# Interface preferences of a minibinder against a putative pterin-4-alpha-carbinolamine dehydratase

The starting design was a helical minibinder of 91 residues, set against the strands and adjoining helices and loops of a putative bacterial pterin-4-alpha-carbinolamine dehydratase. All structures and binding effects were computed rather than measured, and may be mistaken.

Target sequence: MEKLSVTEIETKLKTLDSWEYIDGAIETSLEFGNFKEAFATMTRIAFECELQGHHPDWSNVYKSLNIRLNTHDAGGVTEKDFKLAKAIENIVFGE

Starting design: GESVAEEIERKYARTGIEFSDEQLADLREVIEDHADELDYARYEARRRGDARTKRRFKRAVNMFNVRVIRMLRRHGLSRYRDRLFDAIALR

Predicted complex (target, then binder):
């Protein structure tokens, strides 16, 4: 899978609500109402990561969650990253 | 009663965080963009109390929080994140 150009990344970011291109990855920072909500959301995201076979570099401190996505084998951001980012948004912002 | 926008402005003022005119204008734009949905969803969640209305309110708060975090990052203000959210948390 080929890494996307910066122009392609910027175009695809327009289809997402919460992601930015930073230092070779797309990244989002999320704030939840409490730790239980953050943890439950991480669990739902983890199941999706397993379904897609693609996993983030992420960190959680209390009710805050930071998520970075890139594709190490491609040396940058690919379509896999955007597919997972969209699924994460559906989990976080959807019903 | 006090709108969500008025509540956030009042709570922000108590933080002692002094944003520049540009930074404050950007914060107010985020508040304005989300205030109607936040007001409606909170009113319905408090009135009905069912799972659907509570989820709608949670979704609205999550979206608002994301936009505030992005605004803070754009201005190099991420150090204020915890202090700001501790003050303006919506319920």
């Amino acid at each position: 899978m080929e890494k996307l150009s910066v122009t392609e990344i910027e175009t695809k970011l327009k289809t997402l609500d919460s992601w930015e291109y930073i230092d070779g990855a797309i990244e989002t920072s999320l704030e939840f109402g409490n730790f239980k909500e953050a943890f439950a959301t991480m669990t739902r995201i983890a199941f999706e990561c397993e379904l897609q076979g693609h996993h983030p570099d992420w960190s959680n401190v209390y009710k805050s969650l930071n998520i970075r996505l890139n594709t190490h084998d491609a040396g940058g951001v690919t379509e896999k990253d955007f597919k997972l980012a969209k699924a994460i948004e559906n989990i976080v912002f959807g019903e | 009663g006090e709108s969500v926008a008025e509540e956030i402005e009042r709570k922000y003022a108590r933080t002692g965080i002094e944003f520049s005119d540009e930074q404050l204008a950007d914060l107010r734009e985020v508040i304005e963009d989300h205030a109607d949905e936040l007001d409606y969803a909170r009113y319905e969640a408090r009135r009905r109390g069912d799972a659907r209305t509570k989820r709608r309110f949670k979704r609205a708060v999550n979206m608002f929080n994301v936009r505030v975090i992005r605004m803070l990052r754009r201005h190099g203000l991420s150090r204020y994140r915890d202090r700001l959210f501790d003050a303006i948390a919506l319920r």

The binder's third helix formed most of the interface. Its residues K58 to M63 lay near target E37 and F93, and its later turns passed the target's D17 and S18 loop to reach the strands at E20, E27 and S29. From the fourth helix, binder R81 and F85 met target E31.

## Along the third and fourth helices

The first candidate carried R to Y at position 59, where the arginine had rested against target F93 and G94. Introducing it sharply decreased predicted affinity. No reliable binding arrangement emerged, though a rigid ring may fit the end of the target chain less well than a flexible arginine.

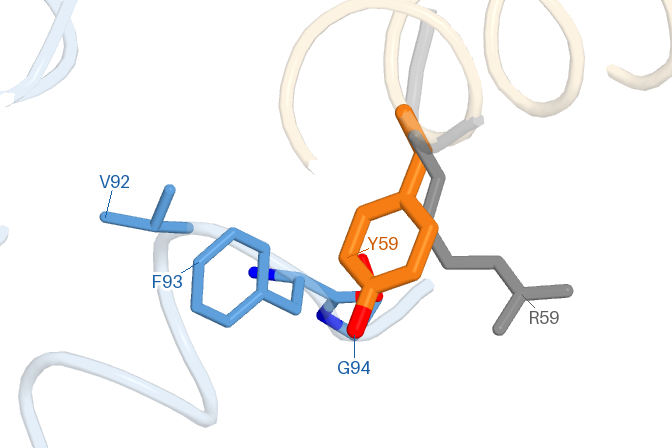
R to Y at position 59, overlaid on the earlier pose, with the old side chain gray, the new one orange, and target V92, F93 and G94 blue. In every panel, a dashed line is a polar contact in that particular model; a bond that most other predictions lack is treated as absent in the text.

M to W at position 63 replaced a methionine touching target D17 and F93. The prediction placed this candidate far below the running best. Its placement was uncertain, but the indole may have been too bulky for the site.

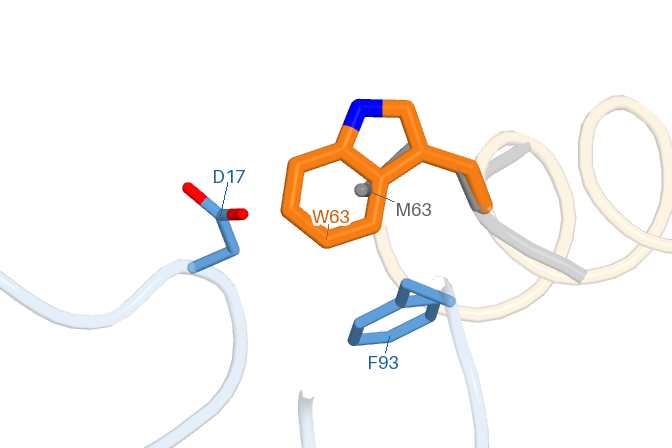
M to W at position 63, overlaid on the earlier pose beside target D17 and F93.

N to R at position 65 removed an amide that hydrogen-bonded to the backbone of target E31. As a result, computed affinity decreased. The new contacts could not be established; arginine plausibly overreached a backbone group suited to a short polar partner.

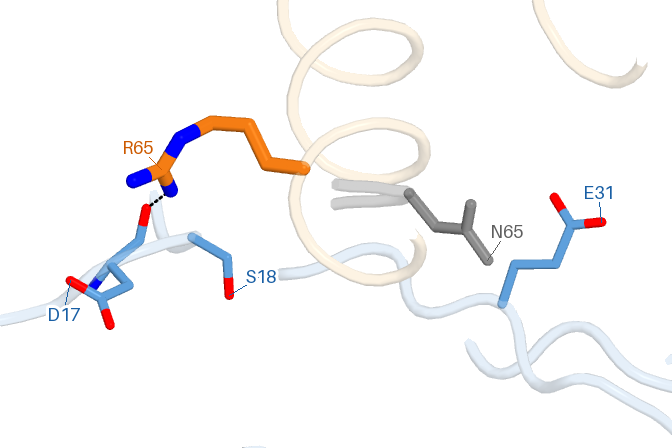
N to R at position 65, with target D17, S18 and E31.

V to I at position 66 enlarged a side chain lying against target S18 and F93. It was predicted to be strongly detrimental to binding. The complex was not modelled with confidence, but so large a penalty for an added methylene suggested little spare room.

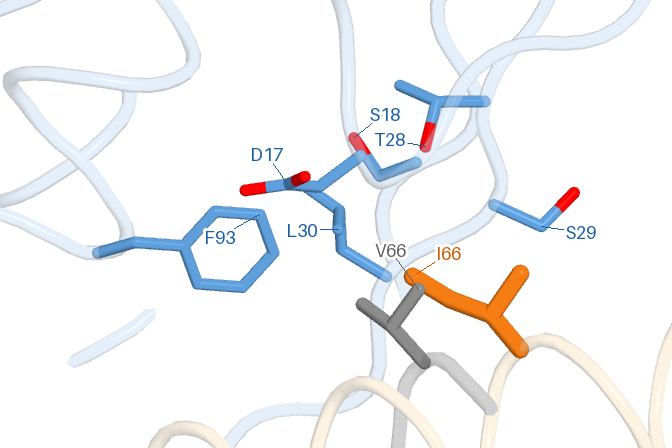
V to I at position 66, with target S18, L30 and F93 among the residues drawn.

In the fourth helix, R to Y at position 81 replaced an arginine that formed a salt bridge with target E31 and hydrogen bonds to S64 and the L30 backbone. The mutation greatly reduced expected affinity. No dependable pose remained, and the lost positive charge was a likely cause.

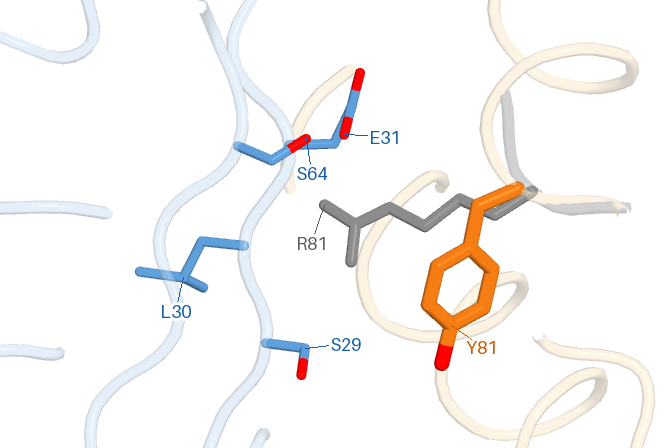
R to Y at position 81, overlaid on the earlier pose near target L30, E31 and S64.

The next candidate combined V to R at position 66 with R to E at position 70. The valine had touched target S18 and F93, while the arginine had touched S18 and hydrogen-bonded to the D17 backbone. Modelling ranked the pair far below the running best and left its placement unresolved. Crowding at 66 or a new carboxylate near target D17 and E20 could have been responsible.

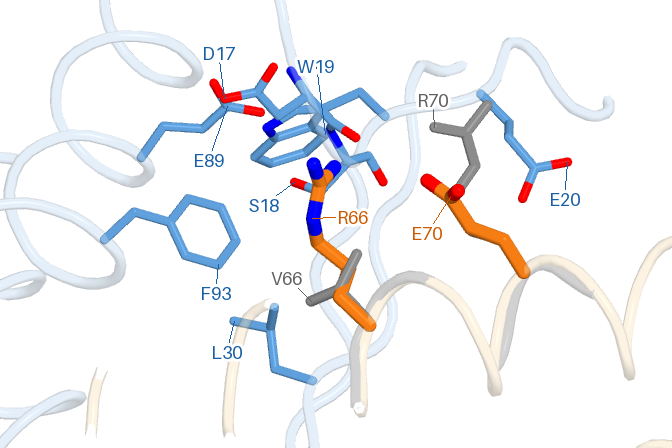
V to R at position 66 and R to E at position 70, overlaid on the earlier pose near target D17, S18, E20 and F93.

## Around target E37 and F93

K to Y at position 58 was paired with N to T at position 65, altering residues that met target E37 and the E31 backbone, respectively. Predicted affinity fell steeply. Without a trustworthy pose, neither mutation could be singled out, although threonine may have been too short to reach the backbone.

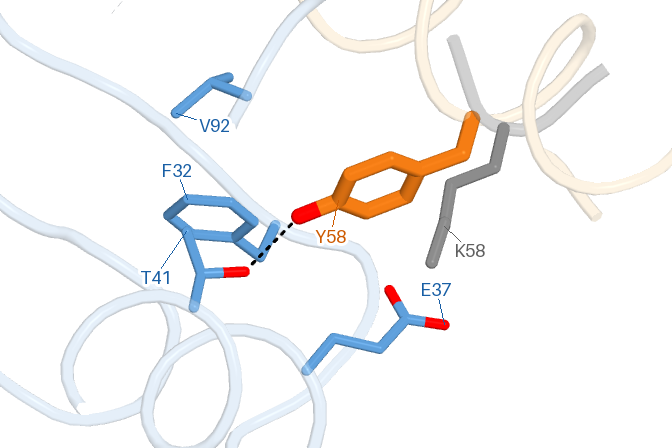
K to Y at position 58, with target F32, E37, T41 and V92.

N to G at position 62 and R to L at position 67 replaced an asparagine against target F93 and an arginine salt-bridged to D17. Together they were predicted to be detrimental. The resulting geometry was uncertain; glycine could have loosened the helix, and leucine could not pair with the aspartate's charge.

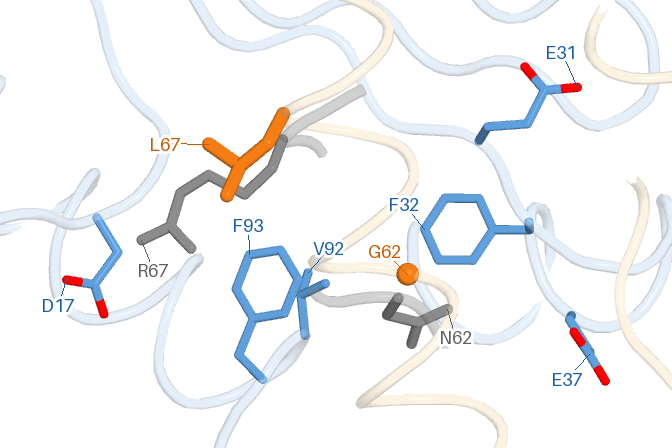
N to G at position 62 and R to L at position 67, with target D17, F32 and F93.

K to I at position 58 exchanged the lysine lying against target E37 for a branched hydrocarbon. Introducing it left computed affinity about unchanged, and the starting design remained the running best. Isoleucine still touched E37, and binder R67 gained a hydrogen bond to the target D17 backbone. A charge at 58 therefore seemed dispensable in this background.

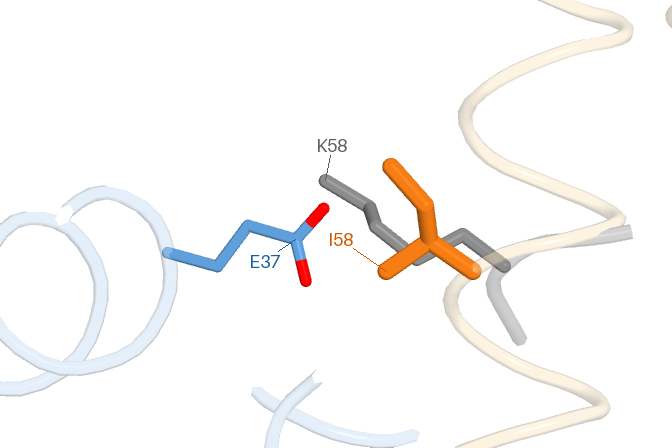
K to I at position 58, beside target E37.

N to I at position 62 replaced the polar amide beside target F93. The prediction placed it far above the running best, and it was carried forward. I62 contacted both F32 and F93 of the target, suggesting that a nonpolar side chain suited this aromatic patch better. Elsewhere, binder K58 gained a salt bridge to target E37, and R70 traded its bond to the D17 backbone for contact with E20. Binder V66 lost contact with target F93, as did I69 with L30.

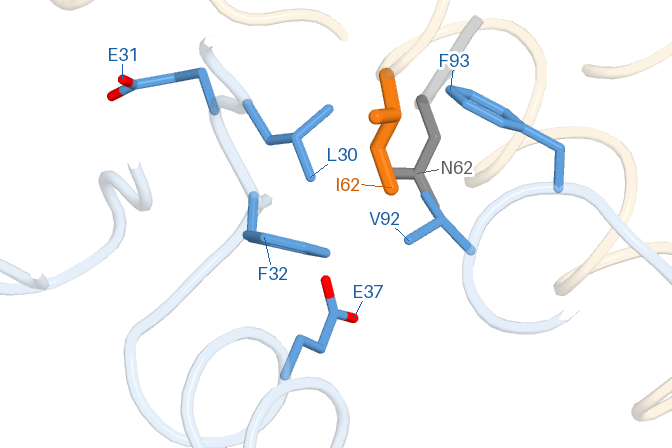
N to I at position 62, with target F32, E37, V92 and F93.

## The D17 loop, the strands and the periphery

M to R at position 63 put a charge where methionine had touched target D17 and F93. Modelled affinity decreased, so methionine was kept. Arginine retained the F93 contact but lost D17 despite their opposite charges, which suggested that fit mattered more here than charge.

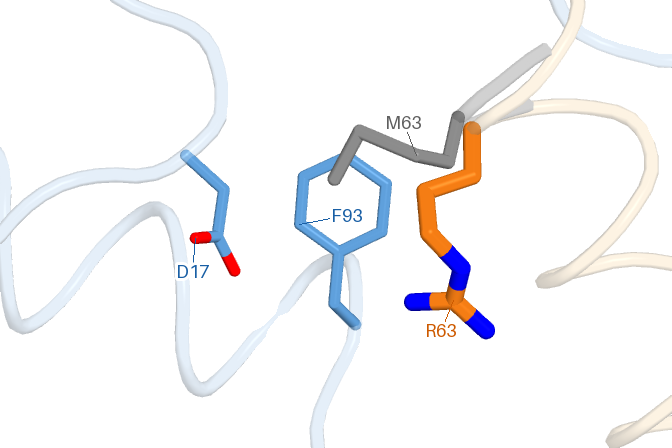
M to R at position 63, with target D17 and F93.

R to I at position 70 removed an arginine that now lay against target E20 and formed a salt bridge with it. The mutation was predicted to be beneficial and joined I62 in the running best. I70 nestled against target S18 and E20, while binder R74 took up a salt bridge to E20. Binder V66 also reached target L30, although R73 lost its hydrogen bond to S29. The gain probably came from compact packing, with a neighbour supplying the charge.

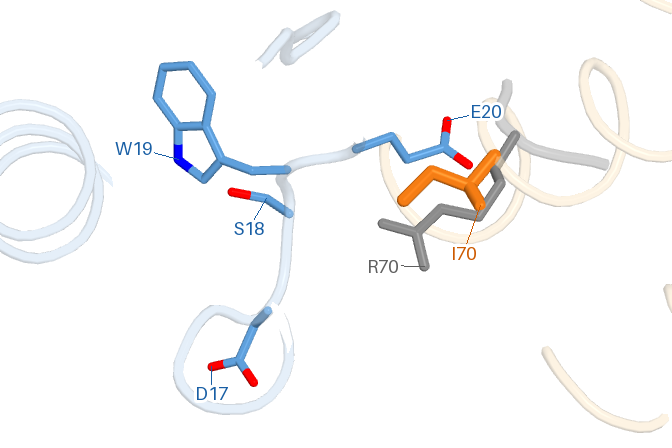
R to I at position 70, with target D17, S18, W19 and E20.

D to E at position 33 lengthened a second-helix residue that had no persistent contact with the target. Introducing it left predicted affinity essentially unchanged, and it was not retained. Glutamate likewise made no lasting contact, which probably explained the indifference.

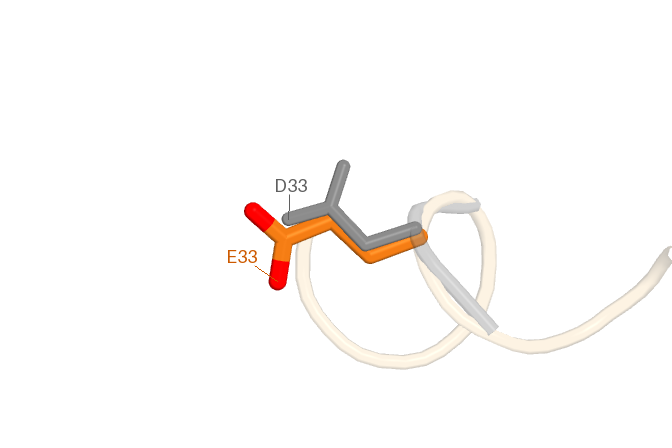
D to E at position 33, with no target residue near enough to draw.

R to K at position 67 came together with R to K at position 81. R67 had hydrogen-bonded to the target D17 backbone, and R81 had paired with E31 and hydrogen-bonded to S64. The calculation put this candidate above the running best, and both mutations were kept. The lysines preserved those interactions, while binder R73 regained a salt bridge to target E27 and a hydrogen bond to S29. Binder D82 also came near the like-charged target E31. Better seating on the strands may have outweighed that repulsion, but neither lysine could be credited alone.

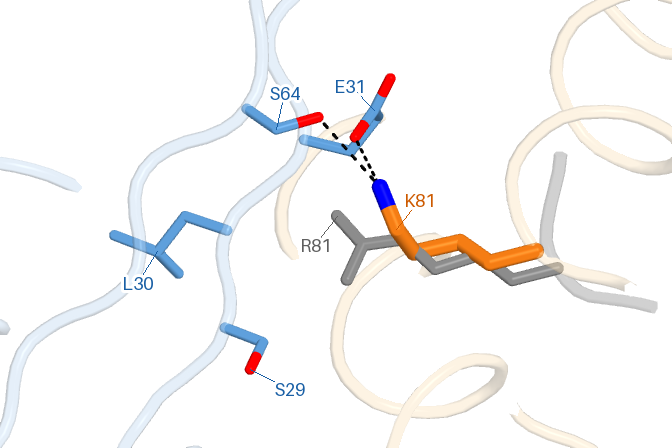
R to K at position 81, with target S29, L30, E31 and S64.

## The target's C-terminus

R to P at position 59 was combined with I to V at position 69. R59 by now lay along target F93, G94 and E95 and hydrogen-bonded to the G94 backbone, while I69 touched S29. With both mutations, expected affinity decreased, and neither was adopted. Proline kept only F93 and valine still met S29, while binder I62 and K81 gained packing against target V92 and E31, respectively. Lost reach or helix strain at 59 was a plausible cause, though the smaller valine may have contributed.

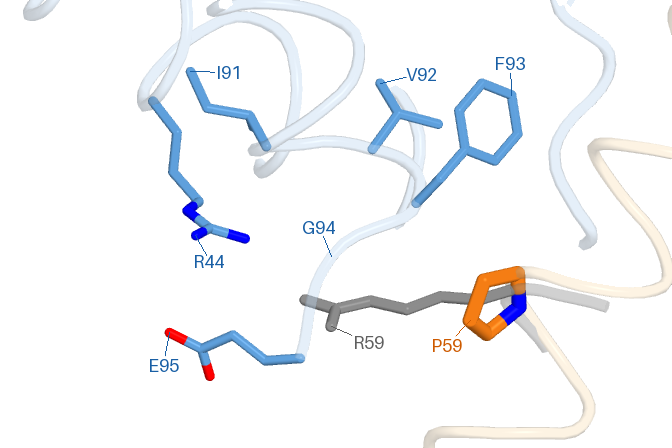
R to P at position 59, with target V92, F93, G94 and E95.

R to N at position 59 and M to L at position 63 altered that same arginine and the methionine touching target D17 and F93. The pair was predicted to be detrimental and was set aside. N59 touched F93 and hydrogen-bonded to the F93 and G94 backbones but no longer packed against G94 or E95, and L63 kept only F93. Reduced coverage at either site might have explained the decline.

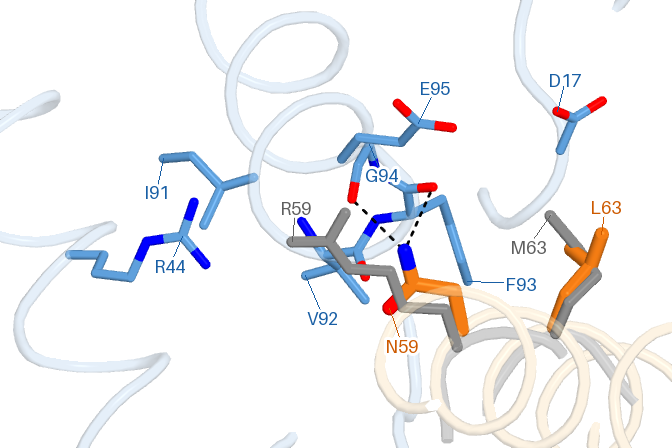
R to N at position 59 and M to L at position 63, with target D17, F93, G94 and E95.

## The whole interface

The best design overall, predicted to bind far better than the start, carried N to I at position 62, R to I at position 70, and R to K at positions 67 and 81.

Final design: GESVAEEIERKYARTGIEFSDEQLADLREVIEDHADELDYARYEARRRGDARTKRRFKRAVIMFNVKVIIMLRRHGLSRYKDRLFDAIALR

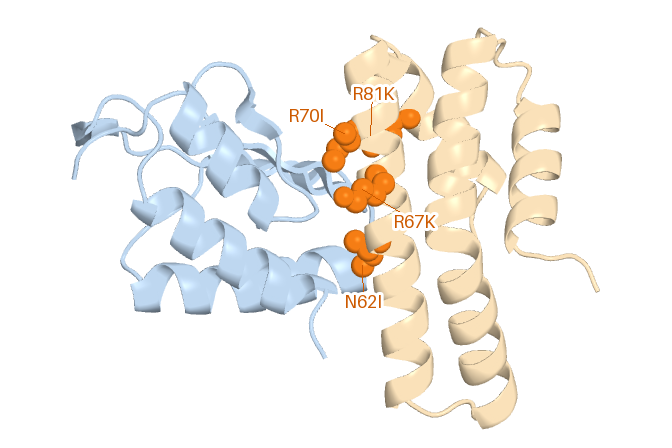
The final complex, with the target pale blue, the binder pale orange, and side chains that differ from the start as orange spheres.

The predictions favored a nonpolar centre on the binder's third helix: above all isoleucine at 62 against target F32 and F93, with methionine at 63, a small valine at 66 by target S18 and L30, and isoleucine at 70 against target E20. Around it they favored positive side chains facing the target's acids, with binder R73 and R74 at E20, R73 also at E27, and K81 at E31. Binder R59, N65 and K67 supplied hydrogen bonds to the target backbone, while position 58 tolerated isoleucine in the starting background.

The predictions disfavored the aromatic replacements tried at 59, 63 and 81, arginine at 63 or 65, and enlargement at 66. Proline or asparagine at 59, glycine at 62 and glutamate at 70 also appeared in candidates predicted to bind more weakly, but only alongside other mutations, so the case for avoiding them was less certain.